Designing a minibinder against ribonuclease VapC

The binder covers a largely helical surface of the bacterial ribonuclease VapC, where hydrophobic side chains lie among charged and polar ones. All structures and outcomes here are computed predictions, untested by experiment.

Target sequence: MSKIVLDASALLALIHREPGQEIVADAVVESVISAVNLAEVIGKLAERGVPLDRAEAIALSFGIEVVSLDAGLAARAGQLRPSTRSAGLSLGDRCCLATAMALGLPALTAEAAWEPLADILGVDVRNIRPRGH

Starting binder, 86 residues: SLKGVFDEETPFHEGVHIHWLIVQKAGLSKEEFNRKFPAFLDNLSPEHRRLFDKILDKLYAASKKKGAELTDEEFDKVYDEVMKKR

Predicted structure:
């Protein structure tokens, strides 16, 4: 049973029941998330009017292992900027990718922009959006 | 908002539904579910925990009888039946 690293878009798809939610539901039990992406999820729930303690409770209710962002992992995320900036990836996206690379795990995302980066970065990128969605 | 995930009844309904989706897709037993999701379960009041346990038992039974995953409509039928009688 291999773990997978979720980005914020994947977890939000599960929470909001967006296309691809079924792929996330299958993966979530053995999944990992960067603390930066967790913060992004909670913040987006709060922006939609979810009370803050409920936003936190929802985001943590799935048993996802949270990976802290230490200085080493932050440096790895920062080093991804030159190869990912033109594809429009955010700091949070780079934290997700850095976490996946550091752990030797696949990354699961709803963002098509990540897919061309897989070979460049040497990371297994999986998209939750079926073609034609 | 009260029309989405964020109203009092809607968070319970959606939380139960999402966790049932996880059970179905990951193939979890009831024991595995109870062990893996204490963060969800511990956020329920005693009354909602009792309701959740009853809903979950009926969902497992319905899925077993069907021999396949439940549709959203089938899930809602079980959910509504239990909540109607609370």
């Amino acid at each position: 049973m291999s773990k997978i690293v979720l980005d914020a878009s994947a977890l939000l798809a599960l929470i909001h029941r967006e296309p691809g939610q079924e792929i996330v539901a299958d993966a979530v039990v053995e999944s990992v998330i960067s603390a930066v992406n967790l913060a992004e999820v909670i913040g987006k729930l709060a922006e939609r009017g979810v009370p803050l303690d409920r936003a936190e409770a929802i985001a943590l209710s799935f048993g996802i292992e949270v990976v802290s962002l230490d200085a080493g992992l932050a440096a790895r995320a920062g080093q991804l900027r030159p190869s990912t900036r033109s594809a429009g990836l955010s700091l949070g996206d780079r934290c997700c990718l850095a976490t996946a690379m550091a752990l030797g795990l696949p990354a699961l995302t709803a963002e098509a922009a990540w897919e061309p980066l897989a070979d460049i970065l040497g990371v297994d990128v999986r998209n939750i959006r079926p073609r034609g969605h | 908002s009260l029309k989405g995930v964020f109203d009092e009844e809607t968070p319970f309904h959606e939380g139960v539904h999402i966790h049932w989706l996880i059970v179905q897709k990951a193939g979890l037993s009831k024991e595995e579910f109870n062990r893996k999701f204490p963060a969800f379960l511990d956020n329920l009041s005693p009354e909602h925990r009792r309701l959740f346990d009853k809903i979950l038992d009926k969902l497992y039974a319905a899925s077993k009888k069907k021999g396949a995953e439940l549709t959203d409509e089938e899930f809602d039928k079980v959910y509504d039946e239990v909540m109607k009688k609370r």

Each candidate is made from and compared with the current lead, the best design so far.

Problem: The binder's loop residue F6 has no steady target contact. Does F6Y improve predicted binding?

Solution: No, it's roughly neutral, and the lead stays. The tyrosine adds a hydroxyl but finds no lasting partner either.

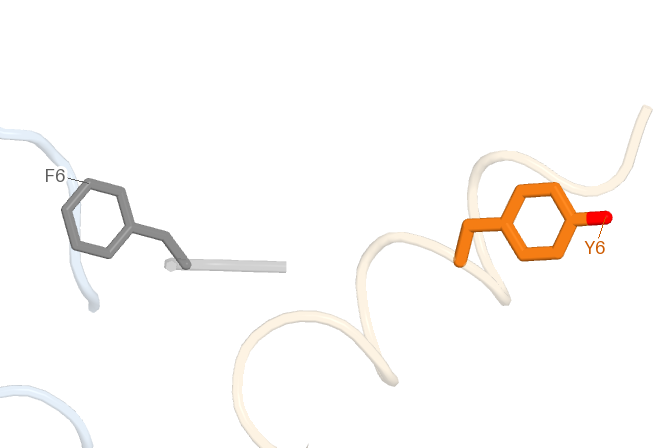
F6Y is shown with the old side chain gray and the new one orange, with no target residue (blue in close-ups) near enough to draw. The close-ups each come from a single predicted structure, whose polar contacts are dashed; the text counts only contacts that most of the models share.

Problem: Does F6I, replacing the same unengaged ring with a branched side chain, reduce predicted binding?

Solution: No, binding holds in the model. I6 reaches target P51, apparently too small a benefit to displace the lead.

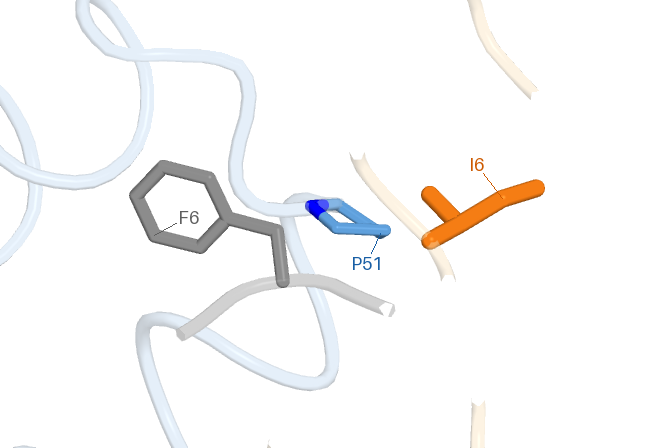
F6I is shown beside target P51.

Problem: Binder K25, in helix 1, lies against target E22, A25 and D26. Is K25N expected to lose or gain affinity?

Solution: It loses a great deal of predicted affinity, and the binder cannot be placed reliably. Short, neutral asparagine probably lacks the reach and charge that suit this acidic patch.

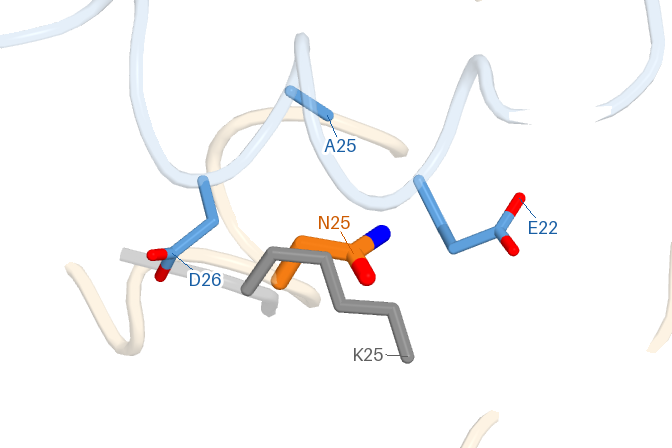
K25N is shown with target E22, A25 and D26.

Problem: Binder L21, in helix 1, touches target Q21 and A25, while the binder's loop residue L28 meets target V29. Is L21Q with L28F a predicted gain, a loss or neutral?

Solution: A large loss, leaving no dependable bound arrangement. Glutamine may weaken nonpolar packing, or phenylalanine may crowd its site, but their effects cannot be separated.

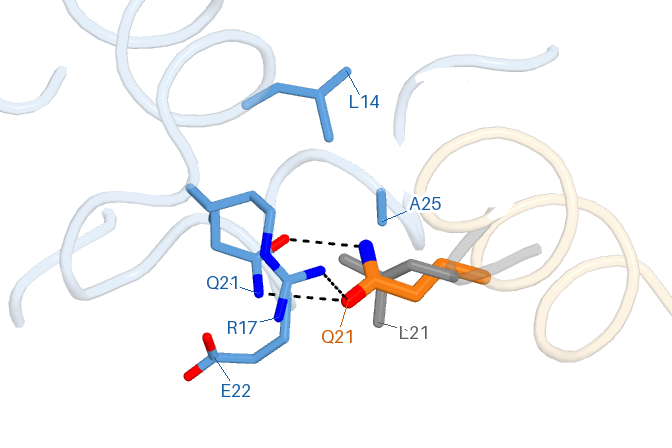
L21Q is shown with target L14, R17, Q21, E22 and A25.

Problem: K25R keeps the binder's positive charge beside target E22, A25 and D26. Would it help or hurt the modelled interaction?

Solution: Hurt. Arginine touches the same residues, so the contacts do not explain the loss. Charge alone seems insufficient here.

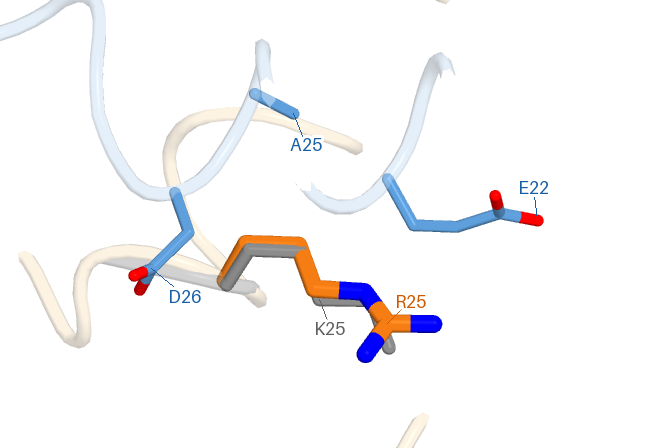
K25R is shown against target E22, A25 and D26.

Problem: Binder E14 in helix 1 and D72 in helix 5 both form salt bridges with target R17. Does E14V with D72T improve predicted binding?

Solution: No, it makes it far worse, and no convincing complex emerges. Removing both acidic partners of the arginine is the likely cause, though neither mutation is tested alone.

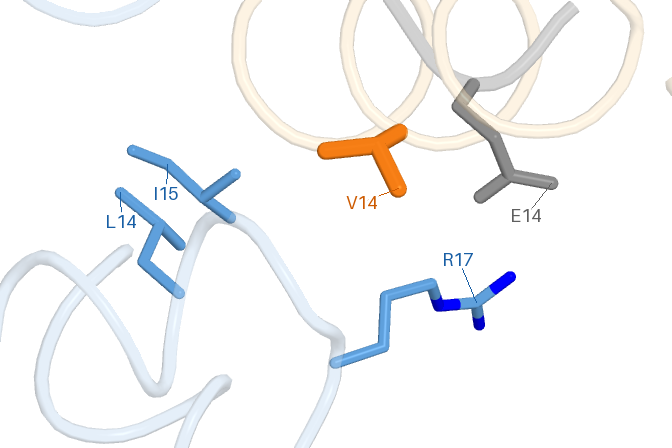
E14V is shown with target L14, I15 and R17.

Problem: Binder L28 rests on target V29. Does L28M reduce predicted binding?

Solution: Yes, sharply. Methionine still touches that valine, so the contacts leave the drop unexplained. Leucine's branched, less flexible shape may suit the loop better.

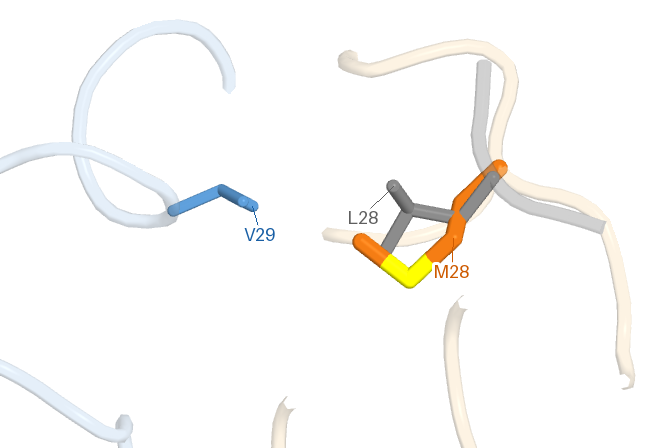
L28M is shown beside target V29.

Problem: Binder K36, in helix 2, touches target V29 and forms a salt bridge with target E30. Does K36H lose or gain computed affinity?

Solution: Neither, so the lead is unchanged. Histidine keeps the valine contact without the salt bridge, suggesting that this charge pair contributes little.

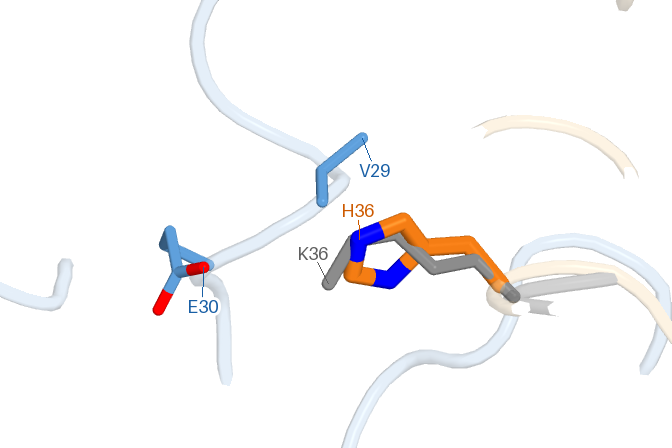
K36H is shown with target V29 and E30.

Problem: Binder A26, in helix 1, only grazes target A25, D26 and V29. Should A26Q be labelled a gain, a loss or neutral for predicted binding?

Solution: A loss. Glutamine hydrogen-bonds to the backbone of target A25 and D26 and presses against D26 and V29. Binder L21 gains a contact and K25 a salt bridge with target E22, but binder L28 leaves target V29. Fitting the larger side chain may cost more than the new bonds repay.

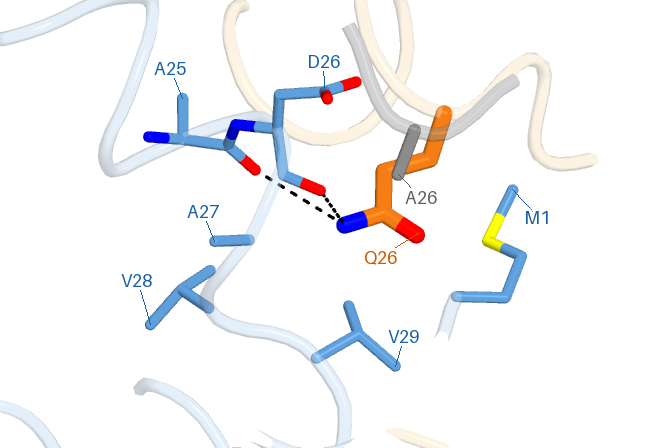
A26Q is shown among target residues including A25, D26 and V29.

Problem: Binder S1, at the chain's tip, has no steady target contact, while E14 pairs with target R17. Would S1T with E14I help or hurt the modelled interaction?

Solution: Hurt, badly. T1 remains unengaged, I14 settles against target I58 and F62, and the binder shifts. Its D72 now hydrogen-bonds to target Q21 and its D76 pairs with target R17, but its I18 loses target I15 and its H19 loses target S61. Trading a salt bridge for hydrophobic packing plausibly drives the shift, although E14I is not isolated.

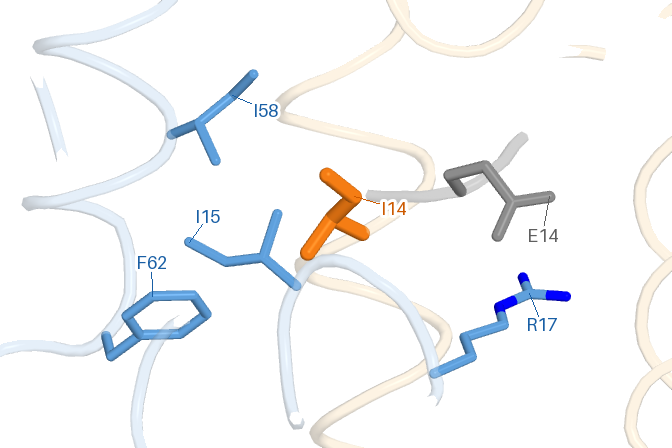
E14I is shown with target I15, R17, I58 and F62.

Problem: Binder N43, in helix 3, makes no lasting contact with the target. Does N43M improve predicted binding?

Solution: Yes, and this candidate becomes the current lead. Methionine lies across target A57, L60 and S61, and binder V5 gains contact with target R54. The longer, nonpolar side chain probably covers surface that asparagine leaves open.

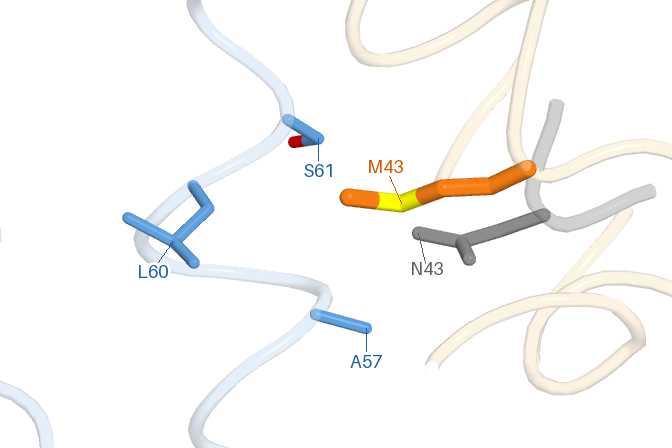
N43M is shown with target A57, L60 and S61.

Problem: In the current lead, L21 touches target Q21 and A25, and L28 just brushes target V29. Does L21R with L28F reduce predicted binding?

Solution: Yes, greatly, and the binder's placement becomes uncertain. Arginine may fit poorly where leucine sat, but both candidates altering position 21 also carry L28F, which could account for either loss.

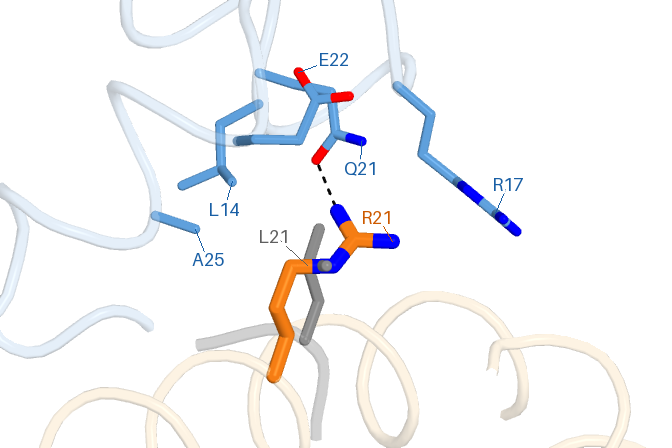
L21R is shown with target L14, R17, Q21, E22 and A25.

Problem: In binder helix 3, F40 leans on target S61, and M43 on target A57, L60 and S61. Is F40Q with M43I expected to lose or gain affinity?

Solution: It loses heavily in the prediction, with no trustworthy docked position. Removing the aromatic ring, shortening the reach at position 43, or both may undo this helix's packing.

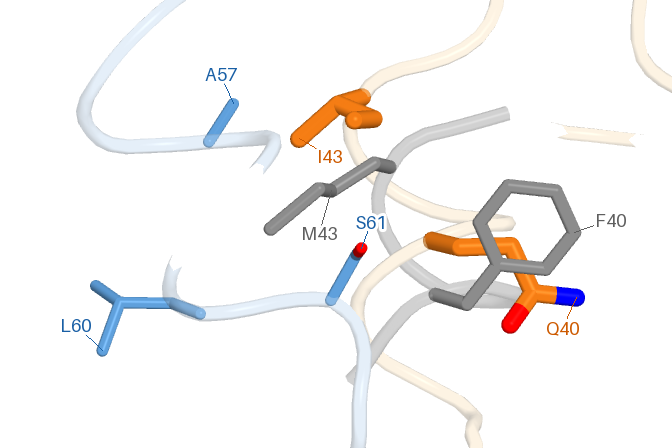
M43I and F40Q are shown with target A57, L60 and S61.

Problem: Binder P11, in helix 1, sits against target R54. Is P11M a gain, a loss or neutral for modelled binding?

Solution: A gain, carried forward alongside N43M. M11 meets target I58, and binder F6 now lies against target V50, P51 and R54. Meanwhile, binder L2 loses target E56 and A57, and binder V5 loses target D53. Replacing rigid proline may let the neighbouring loop settle better while adding hydrophobic contact.

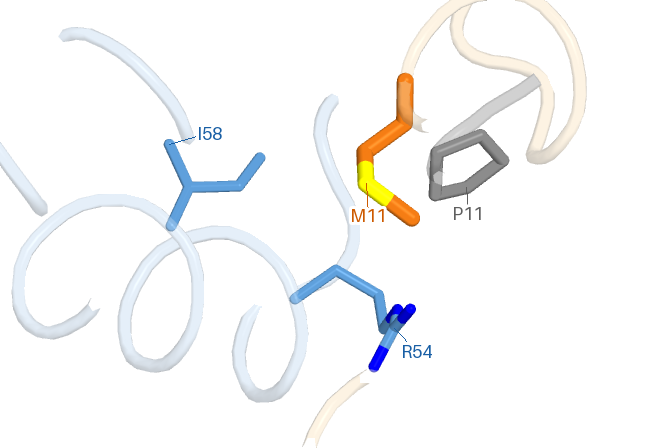
P11M is shown with target R54 and I58.

Problem: Binder R50, in helix 4, has no consistent partner on the target. Would R50K help or hurt the predicted interaction?

Solution: Neither, really, and the lead keeps R50. Lysine preserves the charge and is likewise unengaged, which probably explains the indifference.

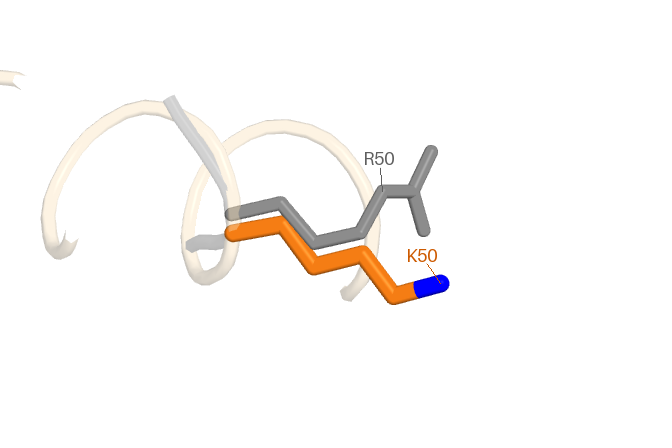
R50K is shown with no target residue near enough to draw.

Problem: Binder F6 now touches target V50, P51 and R54, while binder F75, in helix 5, has no steady target contact. Does F6Y with F75V improve predicted binding?

Solution: Yes, and both mutations join the lead. Y6 keeps the ring's contacts and adds a hydrogen bond to target R54. Binder A39 gains target S61, while binder H19 loses target S61 and F62. Tyrosine, neutral earlier, may pay off now that the loop meets the target, but F75V could also contribute.

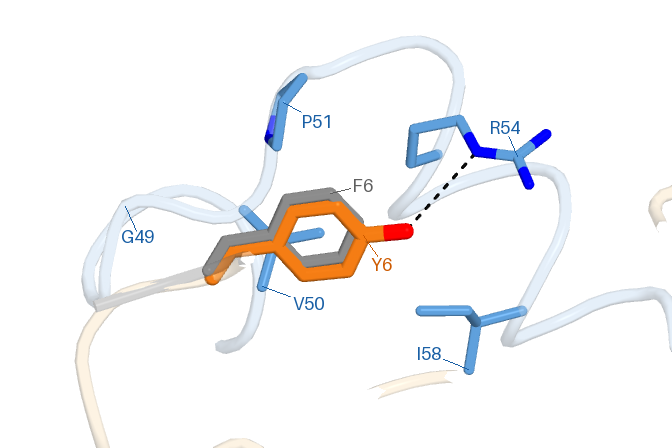
F6Y is shown with target G49, V50, P51, R54 and I58.

The best design overall carries F6Y, P11M, N43M and F75V. It is predicted to bind far better than the start, with a confidently modelled interface.

Final sequence: SLKGVYDEETMFHEGVHIHWLIVQKAGLSKEEFNRKFPAFLDMLSPEHRRLFDKILDKLYAASKKKGAELTDEEVDKVYDEVMKKR

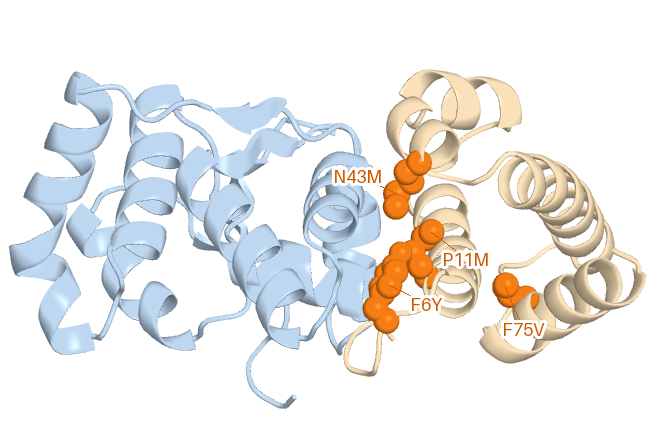
The whole final complex is shown with the target pale blue, the binder pale orange and side chains that differ from the start as orange spheres.

The predictions favor a hydrophobic centre with charged partners around it. Binder I18, I22 and F37, never varied here, gather around target F62, while binder L21 covers target A25 and binder F40 meets target S61. Acidic side chains at binder positions 14 and 72 pair with target R17, and lysine at 25 suits target E22 and D26 better than asparagine or arginine does.

Along the target helix bearing R54, A57 and I58, the models favor methionine at binder position 43. They also prefer methionine at 11, although its direct contact does not persist in the final complex, and, in that setting, tyrosine at 6 together with valine at 75. Binder position 36 tolerates histidine, and position 50 lysine.

The predictions argue against stripping away the acids that face target R17, putting glutamine at binder position 26 or methionine at 28, and making the paired replacements tried at 21 and 28 or at 40 and 43. They favor extra contacts that leave the central packing and the charge pairing with target R17 in place.